# Mutations in a nanobody designed against a Chlamydiota UPF0235 protein

The starting design is a 126-residue nanobody (VHH) that lays all three CDR loops across a surface of strands and helices on its target, the UPF0235 protein K1000chlam4_01067 from Chlamydiota. All structures and binding outcomes here are predicted by computation, not measured.

Target sequence: MLRQTDQGIILSIKVIPKASQNKIVGWEEEFLKIRVAAPPDKGAANRELIRFLARELEIPQREVIILKGETSRKKEILLPTYIAQKIP

Starting design: QVQLQESGGGLVQAGGSLTLSCAVSGLSFDNTTLGWFRQAPGKEREFVAAIITFLGLTYYTDSVKGRFTISRDNAKNTVFLQMNSLKPEDTAVYYCAADERARVRLTGKEEGYKYWGQGTQVTVSS

In silico complex, binder last:
């Protein structure tokens, strides 16, 4: 699920760790499934997830924030408001 | 390998409507930026509309907001541009463009798109 708030865009994702490559798989119900090429260790997978999303959207890594589920495969990610408002 | 083919162009009277289609082969719409650009005679190619597929976010240049709608059909690997309330200044060759990544910063710029179609002519008579 993708929600717009006054603090930014909240993206609900489900992480699939230990993948051979990073990949946006697609939506399953309310979650965007993302394969992450990192071990399931919570620090490594989270850092790789942030790096991957930031690269795919071409935004700074510091603007990709895990709001909920830091130790869970189901996470809420905060993205900056300008993604929805920006005319590139 | 990756190929984009536009269709649906033609001659239409001002105030009319037209739907452009772009068939994309060799590229999955799972994480893709799809765009439409246009080039009028003697002018630079300009951004019209784009969609970032996995977020469902759409972008439009100001002159087409409220009149044009970008959409896609993932099963058919096809992107569309519905053009309503057409004006003579919409006359141009329309190009479909795609990139393998959701480059938000470059969505309105030609540099953000690796793959391009050959174009389809839209002519709006007054």
């Amino acid at each position: 699920m993708l929600r717009q708030t006054d603090q930014g865009i909240i993206l609900s994702i489900k992480v699939i760790p230990k993948a051979s490559q990073n990949k946006i798989v697609g939506w399953e119900e309310e979650f965007l499934k993302i394969r992450v090429a990192a071990p399931p260790d919570k620090g490594a997978a989270n850092r790789e997830l942030i790096r991957f999303l930031a690269r795919e959207l071409e935004i700074p890594q510091r603007e990709v924030i895990i709001l909920k589920g830091e130790t869970s495969r189901k996470k809420e990610i905060l993205l900056p408001t300008y993604i929805a408002q920006k005319i590139p | 390998q990756v190929q984009l083919q536009e269709s649906g162009g033609g001659l239409v009277q001002a105030g009319g409507s037209l739907t452009l289609s772009c068939a994309v082969s060799g590229l999955s719409f799972d994480n893709t930026t799809l765009g439409w650009f246009r080039q009028a005679p003697g002018k630079e190619r300009e951004f019209v509309a784009a969609i970032i597929t996995f977020l469902g976010l759409t972008y439009y240049t100001d002159s087409v907001k409220g009149r044009f709608t970008i959409s896609r059909d993932n099963a058919k690997n096809t992107v569309f541009l519905q053009m309503n309330s057409l004006k003579p200044e919409d006359t141009a060759v329309y190009y479909c463009a795609a990139d393998e990544r959701a480059r938000v910063r470059l969505t309105g710029k030609e540099e953000g798109y690796k793959y391009w179609g050959q174009g389809t002519q839209v002519t709006v008579s007054s």

Numbering is sequential along each chain rather than by an antibody scheme, and residues belong to the binder unless marked as the target's.

CDR2 makes mostly hydrophobic contacts. Phe54 rests against target Ile24, Leu32 and Leu57, with a backbone hydrogen bond to target Trp27. Leu55 meets target Leu2 and Leu11, binder Leu57 meets target Ile83 and Ala84, and Tyr59 lies on target Ile87 while hydrogen-bonding to the backbone of target Ile83. In CDR1, Asn31 touches target Ile24 and hydrogen-bonds to target Glu56. In CDR3, Ala102 pairs backbones with target Glu56, Val104 contacts target Leu57 and Ile83, and Arg103 and Arg105 form salt bridges with target Glu58. Arg101 sits near the like charge of target Arg55.

Each candidate is made from, and compared with, the best design so far, called the reference.

1. N31F+R101G+G108F is predicted to impair binding to the target. The candidate cannot be placed reliably, so its new contacts are unknown. Phe31 cannot supply the hydrogen bond that Asn31 makes to target Glu56, and Phe108 adds bulk where glycine only grazes target Pro88. Any relief from removing the positive charge near target Arg55 appears insufficient to compensate. The starting design remains the reference.

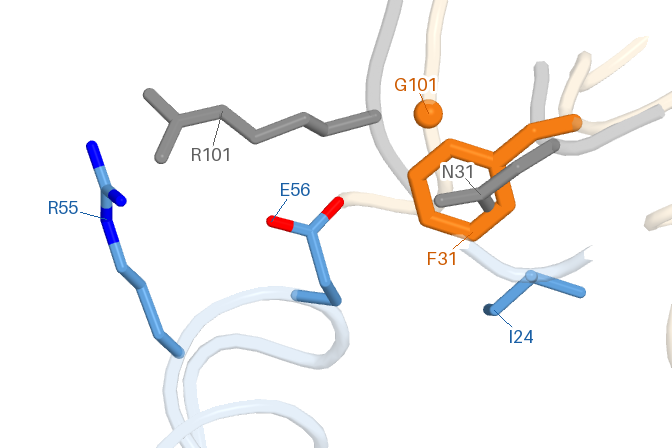
N31F and R101G beside target Ile24, Arg55 and Glu56, with old side chains in gray, new ones in orange and target residues in blue. Only one of the repeated predictions is pictured each time, with dashes for its possible hydrogen bonds; the text follows the consensus of the predictions, so the two can differ.

2. Predicted binding with D99S+L106R+E110P improves, and this candidate becomes the reference. Positions 99 and 110 have no persistent target contact before or after, and Arg106 gives up the faint contact of Leu106 with target Glu58. Elsewhere, Arg101 now packs against target Arg55. The contacts do not readily explain the gain. Removing acidic residues and adding arginine and proline may alter the charge or shape of CDR3 favorably.

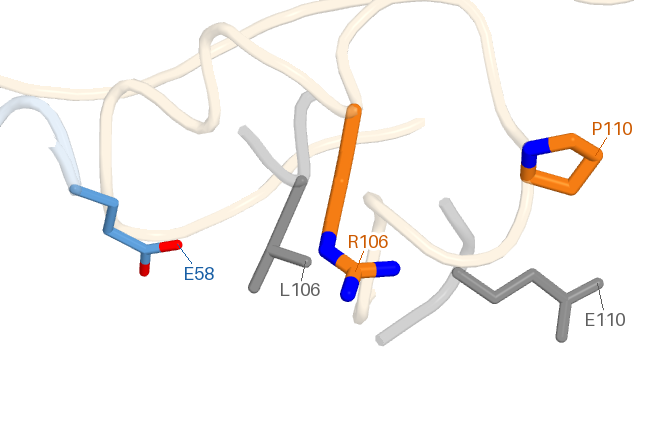
L106R and E110P with target Glu58.

3. The L55I+A102L+R105F variant is dropped, as it is predicted to bind far worse. No dependable complex emerges. In the reference, Arg105 now forms a salt bridge with target Glu63 and a hydrogen bond with target Tyr82, neither available to a phenylalanine side chain. Leu102 may crowd the spot where alanine fits against target Glu56 and Leu57, and Ile55 changes the shape presented to target Leu2 and Leu11.

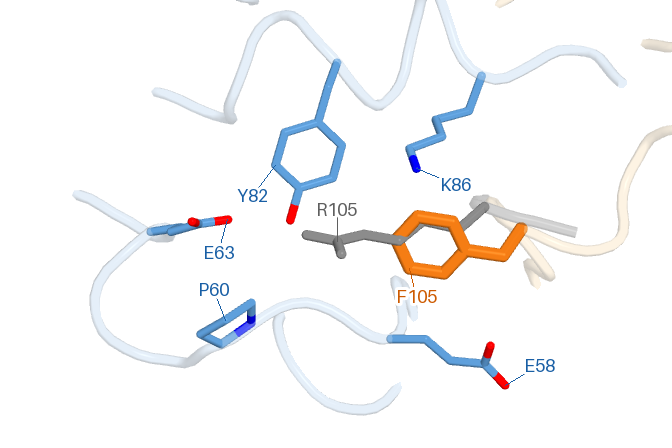
R105F with target Glu58, Pro60, Glu63, Tyr82 and Lys86.

4. The F54S+L57A+G108R variant is expected to show far weaker binding than the reference. Its position on the target is unresolved. Serine removes the ring that lies against target Ile24, Leu32 and Leu57, and alanine shortens the side chain that reaches target Leu2 and Ile83 in the reference. Lost hydrophobic burial is a plausible cause, although the large, charged Arg108 near target Ile87 and Pro88 could contribute.

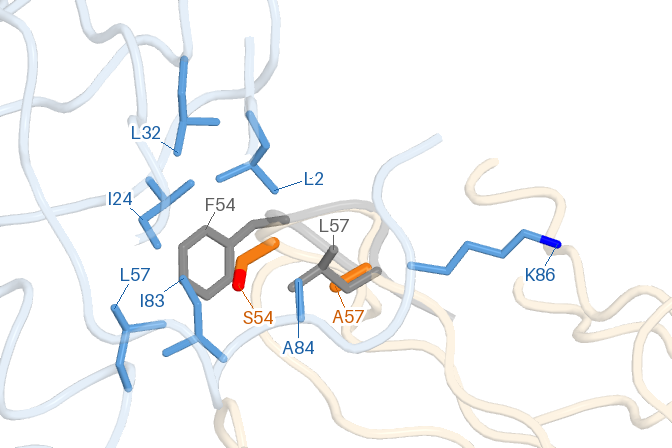
F54S and L57A with target Leu2, Ile24, Leu32, Leu57, Ile83, Ala84 and Lys86.

5. Following N31Y+R103K, the nanobody is predicted to bind less tightly. Tyr31 still lies against target Ile24 but lacks the hydrogen bond to target Glu56. Lys103 likewise stays against target Glu58 but loses the salt bridge, despite keeping a positive charge. Packing survives at both positions, which suggests that the polar interactions matter and depend on side-chain geometry.

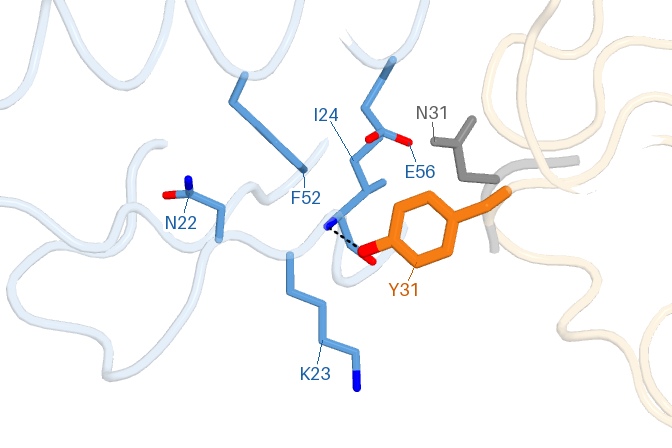
N31Y with target Asn22, Lys23, Ile24, Phe52 and Glu56.

6. The modelled grip of the F54V+R101Y variant on the target loosens. Val54 reaches only target Ile24, losing target Leu32 and Leu57 and the backbone hydrogen bond to target Trp27, although Leu55 picks up contact with target Leu57. Tyr101 keeps contact with target Glu56 but leaves target Arg55, and Arg105 loses its salt bridge to target Glu63. Valine may be too small for this hydrophobic patch.

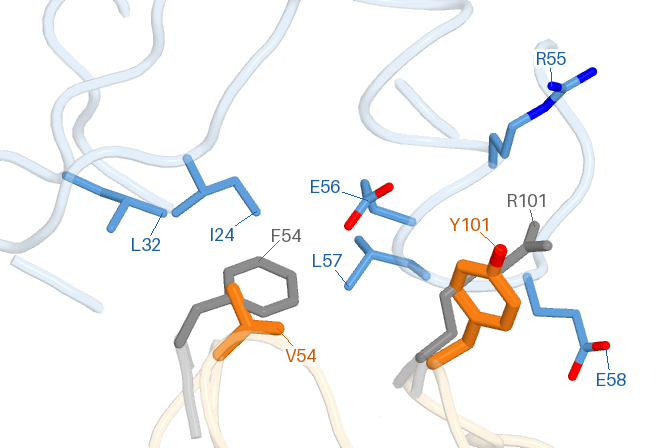
F54V and R101Y with target Ile24, Leu32, Arg55, Glu56, Leu57 and Glu58.

7. N31R+F54Y+G108N brings a predicted impairment in binding. Arg31 forms a salt bridge with target Glu56 but leaves target Ile24, and Arg101 no longer rests on target Glu56. Tyr54 keeps target Ile24 and the bond to target Trp27 but loses target Leu32 and Leu57, perhaps because its hydroxyl suits them poorly. Asn108 gains packing against target Ile87 and a hydrogen bond to the backbone of target Pro88. These additions apparently do not repay the lost packing.

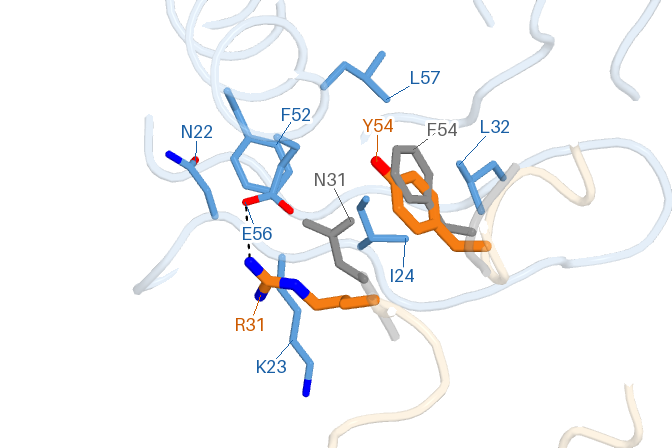
F54Y and N31R with target Asn22, Lys23, Ile24, Leu32, Phe52, Glu56 and Leu57.

8. Computed binding with D30N+L55F+T107I worsens. Phe55 keeps target Leu11 but trades target Leu2 for target Leu32, Leu53 and Leu57. Phe54 meanwhile loses target Leu32, suggesting that the neighboring rings compete for space. Asn30, like the aspartate before it, only brushes the target. Ile107 settles more closely against target Ile87 than threonine does, while Arg103 loses its packing against target Glu58.

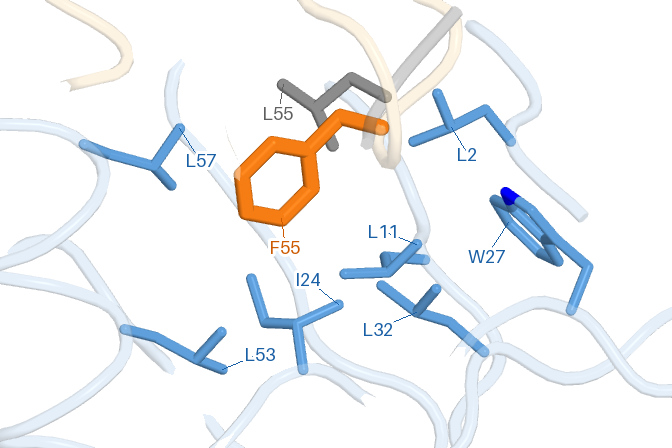
L55F with target Leu2, Leu11, Ile24, Trp27, Leu32, Leu53 and Leu57.

9. The N31Y+L57K variant is set aside, with far worse predicted binding. It has no reliable bound arrangement. Tyrosine again replaces the amide that bonds to target Glu56, and lysine puts a charge where binder Leu57 meets the nonpolar target Leu2 and Ile83. N31Y accompanies a smaller loss in candidate 5, which casts suspicion on the lysine, though neither mutation is tested alone.

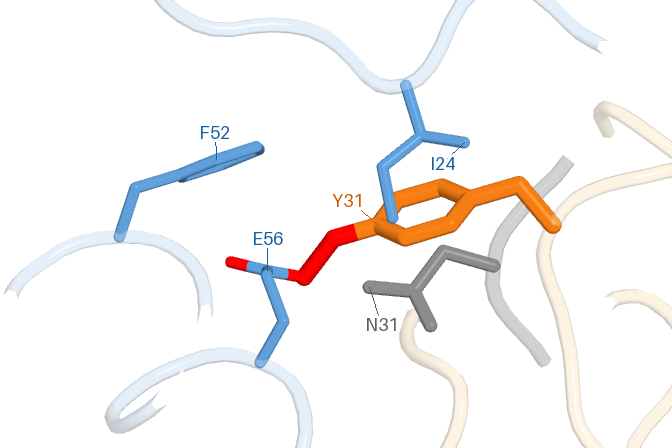
N31Y with target Ile24, Phe52 and Glu56.

10. The F54Y+Y59F variant is expected to bind much more weakly than the reference. The chemical change is small, one hydroxyl added and another removed, yet no trustworthy complex results. Tyr54 brings a polar group to the patch around target Leu32 and Leu57, while Phe59 lacks the hydroxyl that bonds to the backbone of target Ile83. Either or both could be responsible.

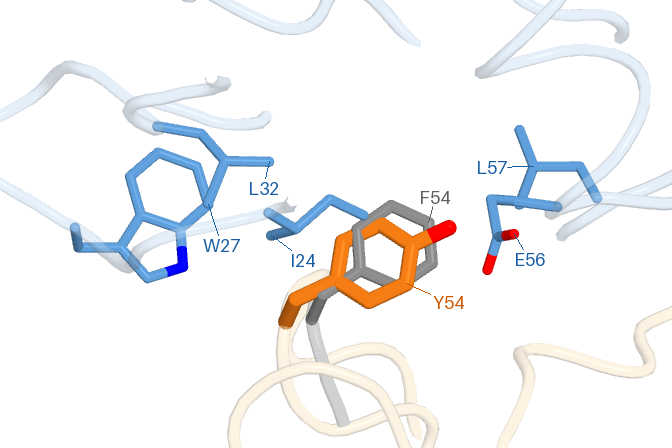
F54Y with target Ile24, Trp27, Leu32, Glu56 and Leu57.

11. Following D30Y+F54K+G108Y, the nanobody is predicted to bind far less tightly. Its placement is too uncertain to assign contacts. Lys54 offers a flexible, charged chain to target Ile24, Leu32 and Leu57, probably a poor substitute for the aromatic ring. The tyrosines add bulk at the margins, where Asp30 skims target Lys23 and Ile24 and Gly108 skims target Ile87 and Pro88.

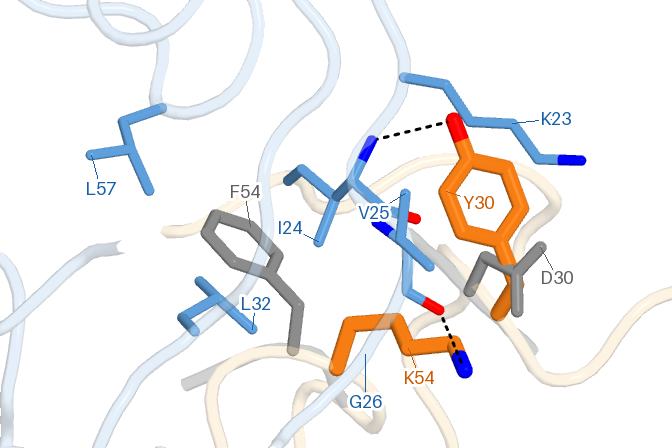
F54K and D30Y with target Lys23, Ile24, Val25, Gly26, Leu32 and Leu57.

12. The predicted grip of the F54I+R105M variant loosens. Ile54 preserves contact with target Ile24 and Leu32 and the bond to target Trp27, but falls short of target Leu57. Met105 stays against target Tyr82 without arginine's hydrogen bond to it or the salt bridge to target Glu63. A salt bridge from Asp62 to target Lys86 also disappears. Shorter reach and lost polar contacts may both count.

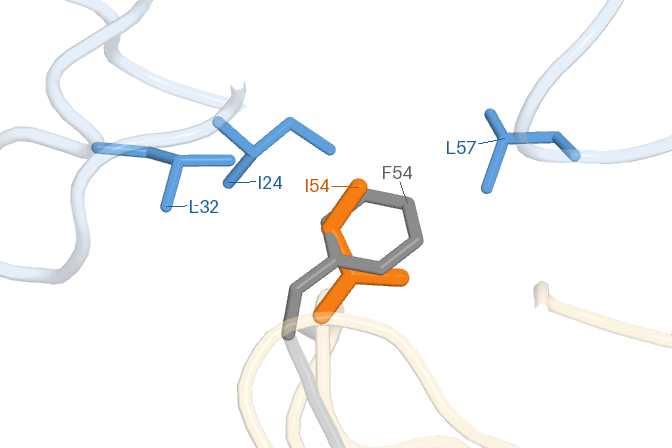
F54I with target Ile24, Leu32 and Leu57.

13. L55T+L57D+G108V is predicted to impair binding severely. The model offers no credible docking. Threonine is smaller and more polar than the leucine facing target Leu2 and Leu11, and aspartate would be costly to bury against target Leu2 and Ile83. A less hydrophobic CDR2 is the likely cause, though an effect of Val108 near target Ile87 and Pro88 cannot be excluded.

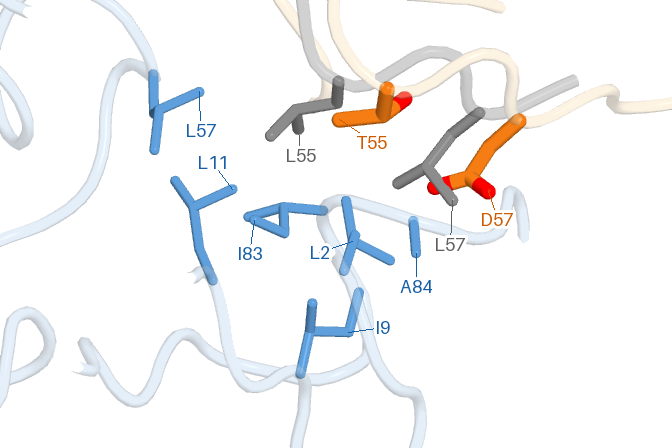
L55T and L57D with target Leu2, Ile9, Leu11, Leu57, Ile83 and Ala84.

14. Modelled binding with N31T+R101P+T107V worsens. The binder shifts on the target. Val107 packs against target Ile87 and Pro88 and pairs backbones with the latter, while Phe47 and Tyr59 gain packing in the same region. Thr31, however, exchanges target Ile24 and Glu56 for a light touch on target Val25 and Gly26, and Pro101 disengages from target Arg55 and Glu56. Phe54 loses target Leu57, Ala102 its backbone bond to target Glu56, and Asp62 its salt bridge to target Lys86. Gains at one edge seem to cost more elsewhere.

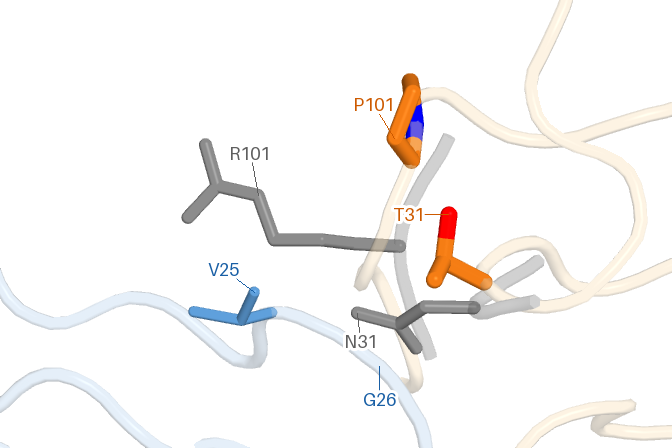
N31T and R101P with target Val25 and Gly26, the old binder laid onto the new pose.

15. The F54Y+L57I+A102S variant is predicted to bind worse and is not kept. Tyr54 retains target Ile24, Leu32 and Trp27 but again misses target Leu57. Ile57 keeps target Leu2 and exchanges target Ile83 for target Ala84, which Tyr59 now also contacts. Ser102 lacks alanine's backbone bond to target Glu56 and its packing against target Leu57, and Arg101 stops packing against target Arg55 and Glu56. A weaker hold on this target helix may explain the loss.

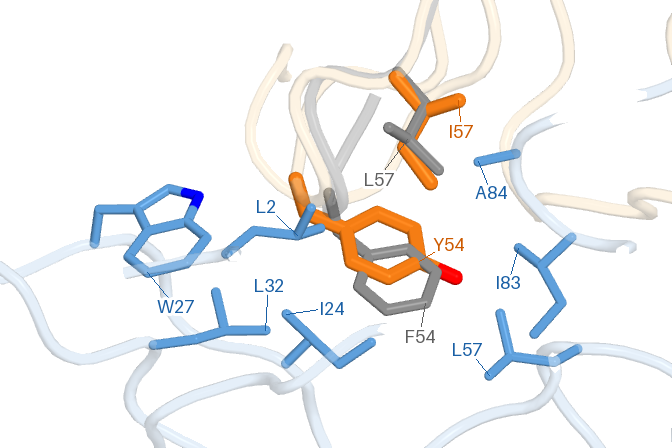
F54Y and L57I with target Leu2, Ile24, Trp27, Leu32, Leu57, Ile83 and Ala84.

16. The D30N+N31Q variant is expected to show far stronger binding than the reference, and replaces it. Where Asp30 makes only glancing contact, Asn30 rests on target Ile24 and hydrogen-bonds to the backbone of target Val25. Gln31, a methylene longer than asparagine, keeps the earlier contacts while adding a hydrogen bond to the backbone of target Ile24 and packing against target Glu56. Amides both donate and accept hydrogen bonds, which plausibly suits this strand's exposed backbone. Asn30 makes no such bond in candidate 8, so it may depend on Gln31. Elsewhere, Phe47 gains target Ile87 and Ala102 engages target Glu56 more closely, while binder Leu57 loses target Ile83 and Arg105 loses its bonds to target Glu63 and Tyr82.

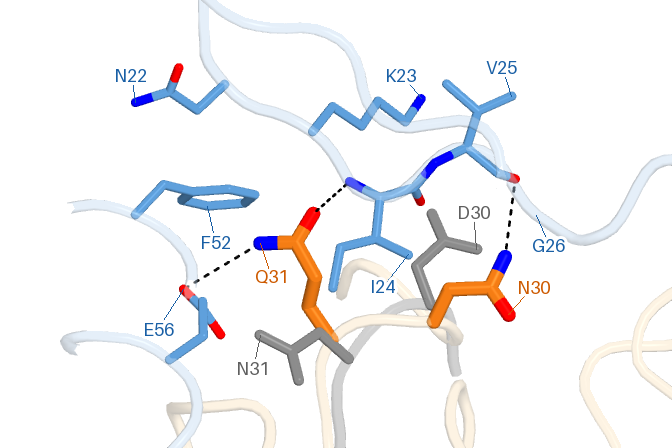
N31Q and D30N with target Asn22, Lys23, Ile24, Val25, Gly26, Phe52 and Glu56.

17. Following Q31R+R105F+T107Y, the nanobody is predicted to bind far less tightly. Arg31 touches target Ile24 but lacks glutamine's hydrogen bonds to target Ile24 and Glu56. Packing also lapses between Asn30 and target Ile24, Phe47 and target Ile87, and Phe54 and target Leu32. Previously marginal CDR3 positions gain contacts: Phe105 lies on target Tyr82, and Tyr107 hydrogen-bonds to the backbone of target Lys86 and Ile87. Ala102 also gains target Leu57. Disruption around CDR1 may outweigh these additions, although Q31R is not isolated.

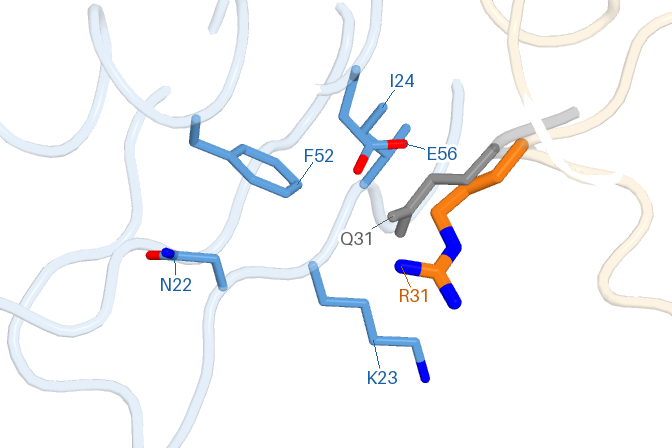
Q31R with target Asn22, Lys23, Ile24, Phe52 and Glu56.

The best design overall is candidate 16, which carries D30N+N31Q+D99S+L106R+E110P. It is predicted to bind far better than the starting design, and its interface is modelled with confidence.

Final design: QVQLQESGGGLVQAGGSLTLSCAVSGLSFNQTTLGWFRQAPGKEREFVAAIITFLGLTYYTDSVKGRFTISRDNAKNTVFLQMNSLKPEDTAVYYCAASERARVRRTGKPEGYKYWGQGTQVTVSS

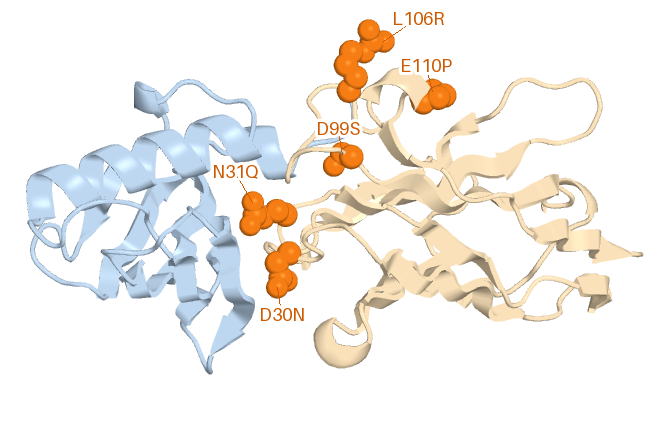
The whole final complex, with the target in pale blue, the binder in pale orange and the side chains that differ from the start as orange spheres.

Against this target, the predictions favor a hydrophobic CDR2 flanked by well-placed hydrogen bonds. Phe54 spans target Ile24, Leu32 and Leu57, and leucines at binder positions 55 and 57 cover target Leu2, Leu11 and Ala84. Tyr59 bonds to the backbone of target Ile83 and joins framework Phe47 against target Ile87. In CDR1, the favored side chains are the neutral amides Asn30 and Gln31, which together engage the backbone of target Ile24 and Val25 as well as target Glu56. In CDR3, small Ala102 fits against target Glu56, Arg101 forms a salt bridge with target Glu58, and Arg103 bonds to the backbone of target Glu56 and Leu57.

Because mutations always come in groups, the cautions are inferences. The predictions disfavor replacing Phe54, even with tyrosine, and putting small, polar or charged residues at binder positions 55 and 57. They also disfavor a second ring at 55, larger side chains at 102, and aromatic residues, arginine or threonine at 31. New contacts from binder positions 107 and 108 do not appear to make up for losses at these main sites.